Tuning a minibinder against a cyclic nucleotide-binding protein

The starting design is a 66-residue minibinder that lays a helix and a strand against its target, a cyclic nucleotide-binding protein from Pseudomonadota.

Starting design: MSEELEALMLRASSIAQDRIAEDLEGGDFILLALTFDPAEGTILVEYVDENGDEHEFYIPARDAEV

Target sequence: MSNETLQGLKKVPYFSEIADAALAELASCAAIKTYPKNSVIIREGDEGGALFIILSGKVQAYLSSANGRMVILSTQGSGSFFGELSLLDNEPRSASITALEPTICSLIPRAALKAWLKDHPDCAFSIIRSLTQRIRSLTENVRGLALSDVYGRLVKVLFDMAVENEKEWIIQEKPTHQDLANIIGCSREMVSRIMKDLERGGYLSVLRKSVVIHRKLPPSW

Predicted structure:
């Protein structure tokens, strides 16, 4: 029980660099609760800051709307966790959690976290470092998706329009940036930015009536 | 949604999980959404199988009643 709680805590990203001995002290504060199948463990909008470690069973995170639609966000089983964000920031629960089968959880209340941090201030700094690293990673992921998805679609359309001539590719009838945007499903401004960067990089030239692609376009921008 | 509709939809979700698991003979899936249609008395279930293919089917709402 306490060891299973400790193993679950170690999976929480912002606890990942904290020593086992310190986490074991936090785990010793846990309360065990059992939830029958289909019971609601957390309701969206509830106040409260407890971290849940699933000791056995399975849970489902969801959002619901007034129009009778229920959107499933995730399904998690034994050894996993939920509620970790509200534990830190004390914001209302952003989703509801229900038990898909009889489920046993270990609960770490926010008060226990606060007391534990007073006794382990180095752990607070470790948590901050971990959150900073996650923000940097998410920023890079968003940048990559925005640039690479649109860029890849633009590259495909440009080469689909072009006719290879020796070592170059020529688009005989220059499309507008709006035409390209409509085809690939993005804003005209995004197309304009990418086209300008490619031209500045020497990959293509935009002429009065045509576009010349001078060499193979890079795999990502 | 009302507490009564939410309870219905949670039971429907459980039914859907069981039916999908049986249909896939233990294969993995991701349940995406359930949508209640009060005019038809049905619940639309949407999921993705392990191959990434999207599927849907209906459950009569009465099957999820207490």
């Amino acid at each position: 029980m306490s060891n299973e709680t400790l193993q679950g805590l170690k999976k929480v990203p912002y606890f990942s660099e904290i020593a086992d001995a310190a986490l074991a002290e936090l785990a010793s504060c846990a309360a065990i609760k059992t939830y029958p199948k289909n019971s609601v463990i957390i309701r969206e909008g509830d106040e409260g800051g407890a971290l849940f470690i699933i000791l056995s069973g399975k849970v489902q995170a969801y959002l619901s709307s007034a129009n009778g639609r229920m959107v499933i966000l995730s399904t998690q089983g034994s050894g996993s966790f939920f509620g970790e964000l509200s534990l830190l920031d004390n914001e209302p629960r952003s989703a509801s959690i229900t038990a898909l089968e009889p489920t046993i959880c270990s609960l770490i209340p926010r008060a226990a976290l606060k007391a534990w941090l007073k006794d382990h201030p180095d752990c607070a700094f470790s948590i901050i470092r971990s959150l900073t690293q996650r923000i940097r990673s998410l920023t890079e992921n968003v940048r990559g998706l925005a640039l690479s998805d649109v860029y890849g679609r633009l590259v495909k359309v440009l080469f689909d329009m072009a006719v290879e001539n020796e070592k170059e590719w020529i688009i005989q009838e220059k499309p507008t940036h709006q035409d390209l945007a409509n085809i690939i499903g993005c804003s005209r401004e995004m197309v304009s930015r990418i086209m300008k960067d490619l031209e500045r990089g020497g990959y293509l030239s935009v002429l009065r009536k045509s576009v010349v692609i001078h060499r193979k376009l890079p795999p990502s921008w | 949604m009302s507490e009564e509709l939410e309870a219905l939809m949670l039971r429907a979700s459980s039914i859907a999980q069981d039916r999908i698991a049986e249909d896939l003979e233990g294969g993995d899936f991701i349940l995406l959404a359930l949508t209640f249609d009060p005019a038809e008395g049905t619940i639309l279930v949407e999921y993705v199988d392990e191959n990434g293919d999207e599927h849907e089917f209906y459950i009569p709402a009465r099957d999820a009643e207490v």

The binder's first strand pairs with a target strand, with backbone hydrogen bonds joining binder L32, L34 and F36 to target I72, M70 and G68. Binder T35 and E46 hold target R69. Along the helix, binder E6 meets target R43 and Y62, binder M9 and L10 rest against target M70, and binder S13 and S14 hydrogen-bond to target Q60 and K37, respectively.

Every structure here, and every gain, loss or tie, is computed rather than measured. Each trial mutates the running best binder and is compared with it.

Trial 1. Is the binder predicted to bind the target better with D18Y?

Result: No, about the same. Neither aspartate nor tyrosine at this helix position keeps a steady contact with the target, so the added ring appears to have nothing to work with. The starting design remains the running best.

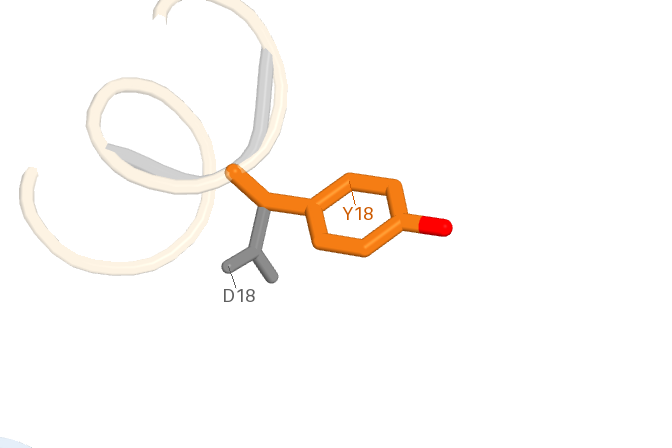
D18Y, with the old binder laid onto the new pose, the old side chain gray and the new one orange; target residues, blue in close-ups, are too distant to be drawn. Only one of the repeated predictions is pictured each time, with dashes for its possible hydrogen bonds; some don't hold up in repeat predictions, and the text doesn't count them.

Trial 2. What is the expected affinity change for the E6A variant?

Result: A decrease. On the binder's helix, E6 forms a salt bridge with target R43 and both hydrogen-bonds to and leans against target Y62. Alanine, short and uncharged, keeps none of this, and binder L10 also loses touch with target M70. E6 stays.

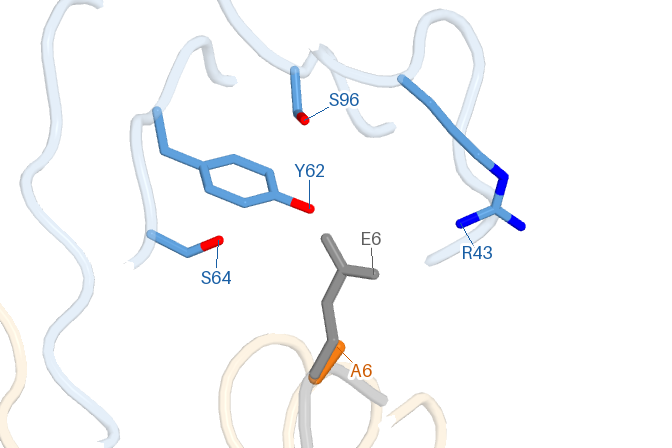
E6A, shown with target R43, Y62, S64 and S96.

Trial 3. What verdict would you give Q17M for binding the target?

Result: Neutral; predicted binding is flat. Binder Q17, on the helix, only grazes target Q60, T75 and L100. Methionine likewise just brushes Q60 and L100, probably burying too little surface to matter, and is not kept.

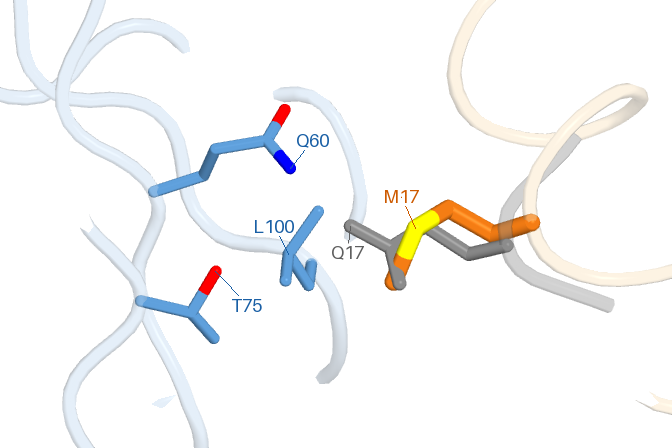
Q17M, shown with target Q60, T75 and L100.

Trial 4. Would the M9H/L32Y/L34Y variant outcompete the running best for the target?

Result: No, it is predicted to lose by a wide margin. Beforehand, binder M9 on the helix lies against target M70, while binder L32 and L34 pair with the target strand, L34 also touching target I72. The variant cannot be placed reliably. The new rings may crowd this seam, but no single mutation can be blamed, and all are dropped.

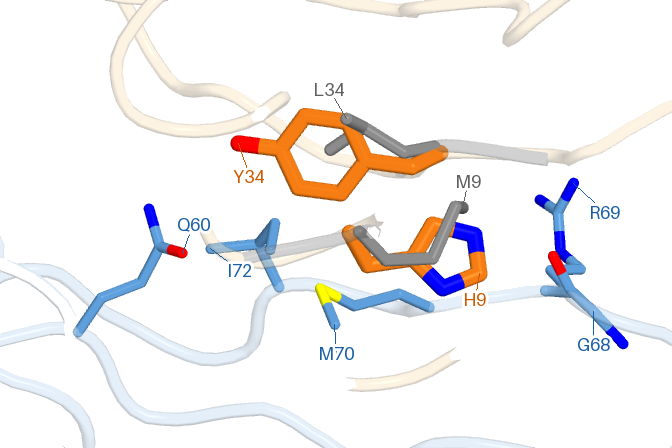
L34Y and M9H, with the variant laid onto the earlier design's pose, near target Q60, R69, M70 and I72.

Trial 5. Is the binder expected to bind better with E6Q/Q17M/D18E?

Result: No, worse. Binder Q6 keeps the hydrogen bond to target Y62 but loses the packing there and the salt bridge to target R43. Binder M17 still only skims the surface, while E18 gains a salt bridge to target K37. The lost charge at position 6 is a likely cause, consistent with E6A, though this trial does not isolate it. None is carried forward.

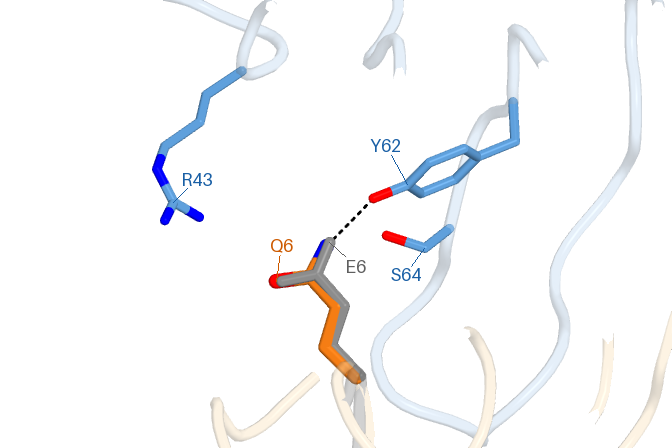
E6Q, with the old binder laid onto the new pose, beside target R43, Y62 and S64.

Trial 6. What affinity change would you expect from E6W?

Result: A large predicted decrease. No dependable bound arrangement emerges, so the new contacts are unknown. Tryptophan cannot replace the salt bridge to target R43, and its bulk may fit poorly beside target Y62. The glutamate stays.

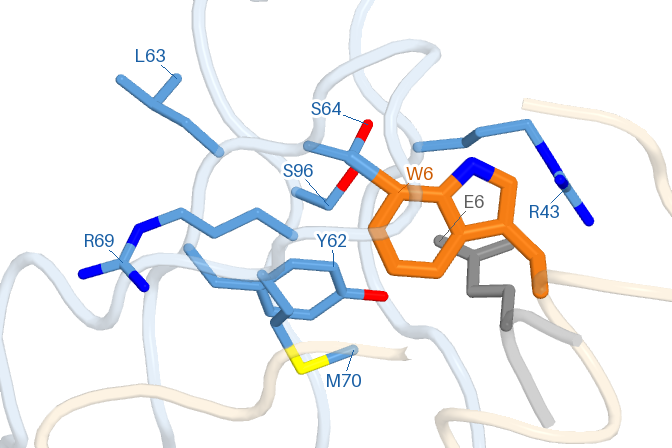
E6W among target residues including R43, Y62, S64 and M70.

Trial 7. How would you judge M9W for binding the target?

Result: Unfavourable; predicted binding falls sharply. Binder M9 offers a flexible, nonpolar partner to target M70. With tryptophan the binder's placement becomes uncertain, perhaps because a broad, rigid ring cannot settle into the same space. That would also fit trial 4, which put histidine here. M9 is retained.

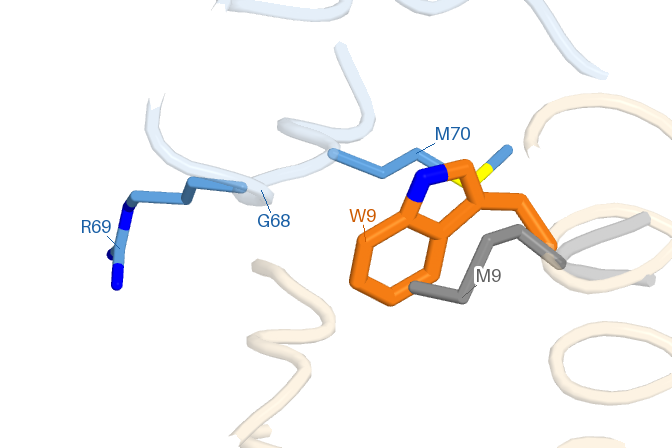
M9W, shown with target G68, R69 and M70.

Trial 8. Would the Q17L variant outcompete the running best?

Result: Plausibly not; they look evenly matched in the prediction. Leucine turns the glancing contact of binder Q17 into real packing against target L100, yet this brings no clear benefit. The starting design is still the running best.

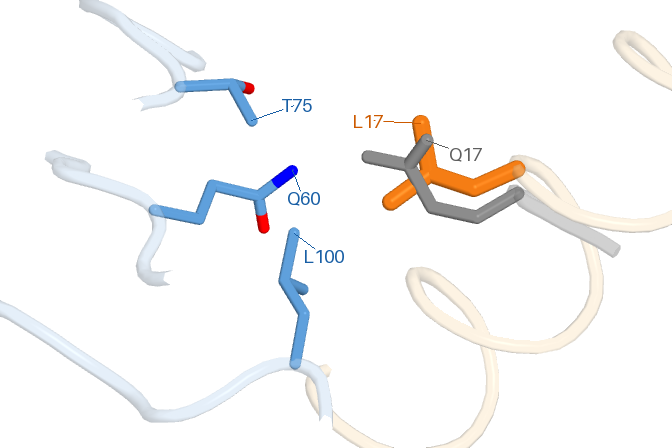
Q17L, shown with target Q60, T75 and L100.

Trial 9. Does modelled binding improve with L10D/S14A/T35W?

Result: No, it is far worse. In the running best, binder L10 nestles against target Y62, M70 and T98, while binder S14 and T35 hydrogen-bond to target K37 and R69. The variant has no trustworthy placement. Burying aspartate's charge in a largely nonpolar patch could be costly, but so could removing either hydroxyl or adding tryptophan's bulk. All three are discarded.

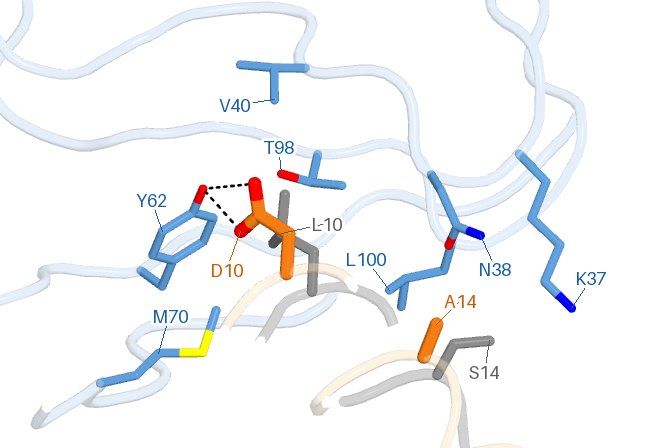
L10D and S14A among target residues including K37, Y62, M70 and T98.

Trial 10. What is the expected affinity change for the S13R variant?

Result: An increase. Binder S13, on the helix, hydrogen-bonds to target Q60. Arginine keeps that partner, adds a hydrogen bond to target N38 and lies against target L100. Its long stem and polar tip seem to suit this mixed surface. Binder S14 also gains a hydrogen bond to target N38, and binder F36 settles against target G68. This variant becomes the running best.

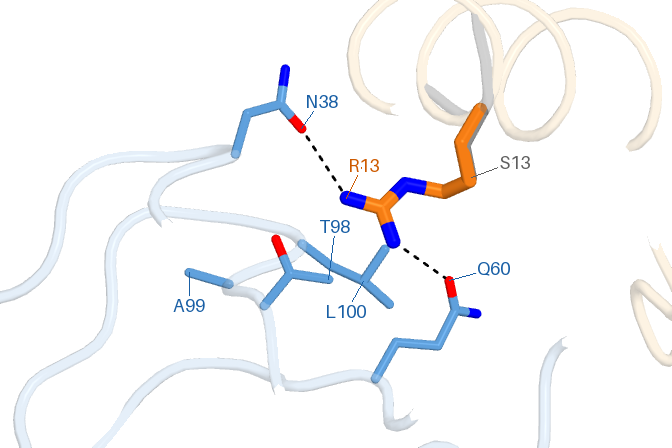
S13R, with the old binder laid onto the new pose, beside target N38, Q60, A99 and L100.

Trial 11. What verdict would you give R13F?

Result: Unfavourable; computed binding drops steeply. Phenylalanine presses against target Q60, I72 and L100 but cannot make arginine's hydrogen bonds to target N38 and Q60. Binder S14 also switches from target N38 back to K37. Packing alone apparently cannot replace the polar links, so R13 stays.

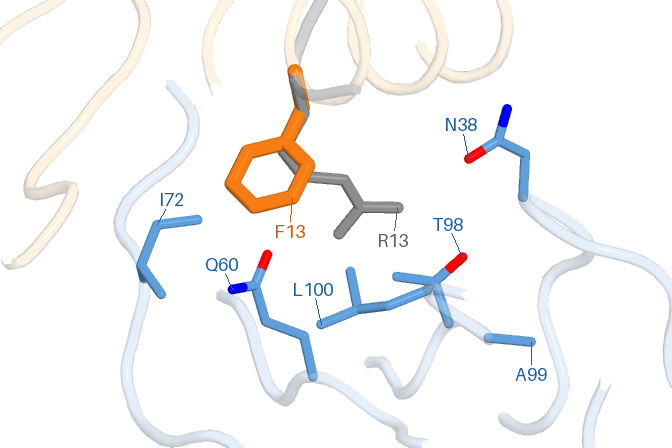
R13F among target residues including N38, Q60, I72 and L100.

Trial 12. Would the L10I variant outcompete the running best for the target?

Result: Yes, the prediction is that it would. Binder L10 touches target Y62, M70 and T98, whereas I10 rests against N38 in a target loop. These contacts do not readily explain the gain. Isoleucine is the same size but branches nearer the backbone, which may let the helix sit more comfortably. L10I joins S13R in the running best.

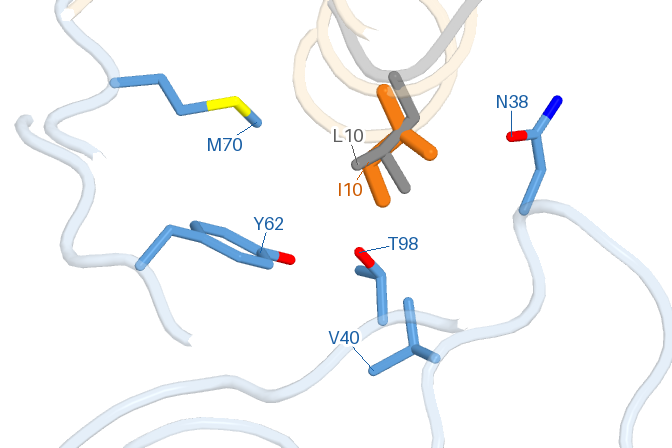
L10I, shown with target N38, V40, Y62, M70 and T98.

Trial 13. Is the binder predicted to bind better with I10F?

Result: No, much worse. Phenylalanine keeps the contact with target N38 and adds V40, Y62, M70 and T98. Farther along the helix, however, binder S14 loses its hydrogen bond to target N38, and binder Q17 loses the hydrogen bond to target Q60 and the packing against target L100 that it has in the running best. The larger ring may wedge the helix out of position. I10 stays.

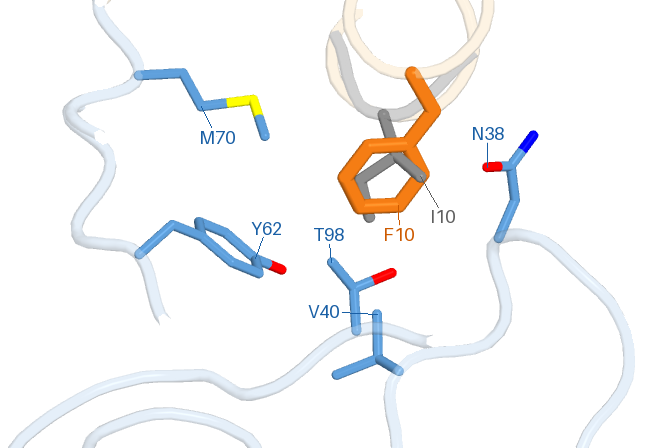
I10F, shown with target N38, V40, Y62, M70 and T98.

Trial 14. What affinity change would you expect from S14T/Q17W/L32E?

Result: A predicted increase. Binder T14 keeps serine's hydrogen bond to target N38 and adds packing against target K37. Binder W17 gives up the hydrogen bond to target Q60 but spreads over target T75 and L100. On the strand, binder E32 retains the backbone bond to target I72, and binder R13 gains packing against target Q60 and M70. A snugger helix is a plausible reason, although the credit cannot be assigned to any one mutation. All three enter the running best.

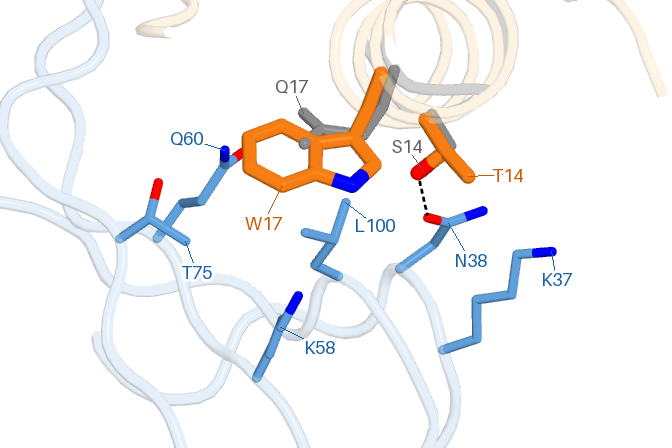
Q17W and S14T among target residues including K37, N38, Q60, T75 and L100.

Trial 15. How would you judge T14I for binding the target?

Result: Unfavourable; predicted binding goes far down. Isoleucine touches target K37, N38 and L100 but lacks the hydroxyl with which threonine can hydrogen-bond to N38. Binder R13 also loses a hydrogen bond to the backbone of target A99, and binder E6 no longer leans on target Y62. A small polar residue here may help align the whole helix, and T14 is kept.

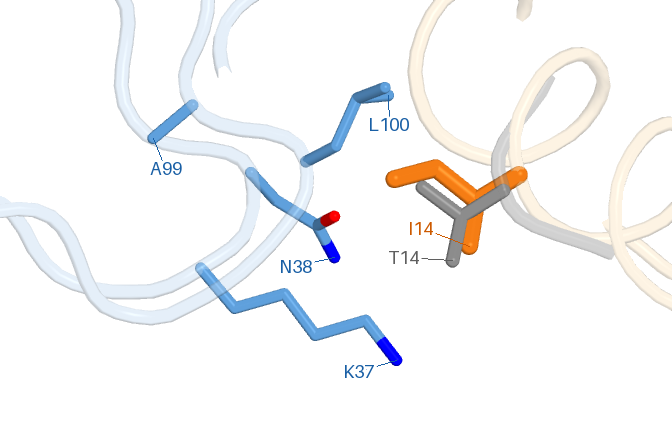
T14I, shown with target K37, N38, A99 and L100.

The overall best design carries L10I/S13R/S14T/Q17W/L32E. It is predicted to bind far better than the starting design, and its interface is modelled with confidence.

Final design: MSEELEALMIRARTIAWDRIAEDLEGGDFILEALTFDPAEGTILVEYVDENGDEHEFYIPARDAEV

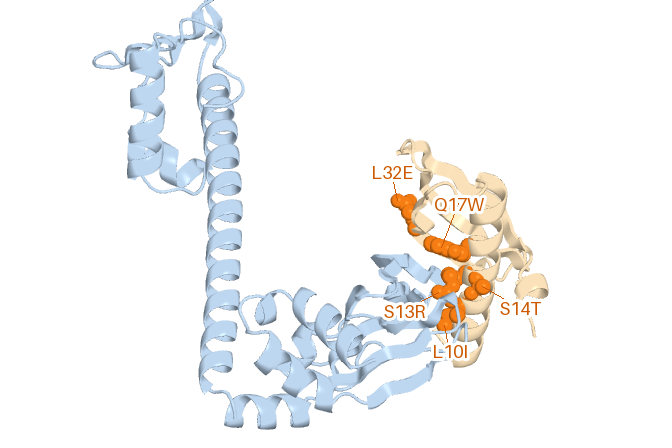
The whole final complex, with the target pale blue, the binder pale orange and the side chains that differ from the start as orange spheres.

For this target, the predictions favor a binder that pairs a strand with target G68, M70 and I72 and sets a helix alongside. Binder positions 32, 34 and 36 supply the backbone pairing, supported by T35 and E46 at target R69. On the helix, they favor glutamate at 6 for target R43 and Y62, flexible methionine at 9 for target M70, and compact, nonpolar isoleucine at 10. Arginine at 13 and a small hydroxyl-bearing residue at 14 provide hydrogen bonds around target N38 and Q60. Position 17 is more tolerant, with tryptophan covering target T75 and L100 in the best design, and position 18 shows no sign of offering a gain.

The predictions argue against removing the charge at binder position 6, placing aromatic rings at 6, 9, 10 or 13, and trading the hydrogen bonds at 13 or 14 for nonpolar contact, even when the new side chain touches more of the target.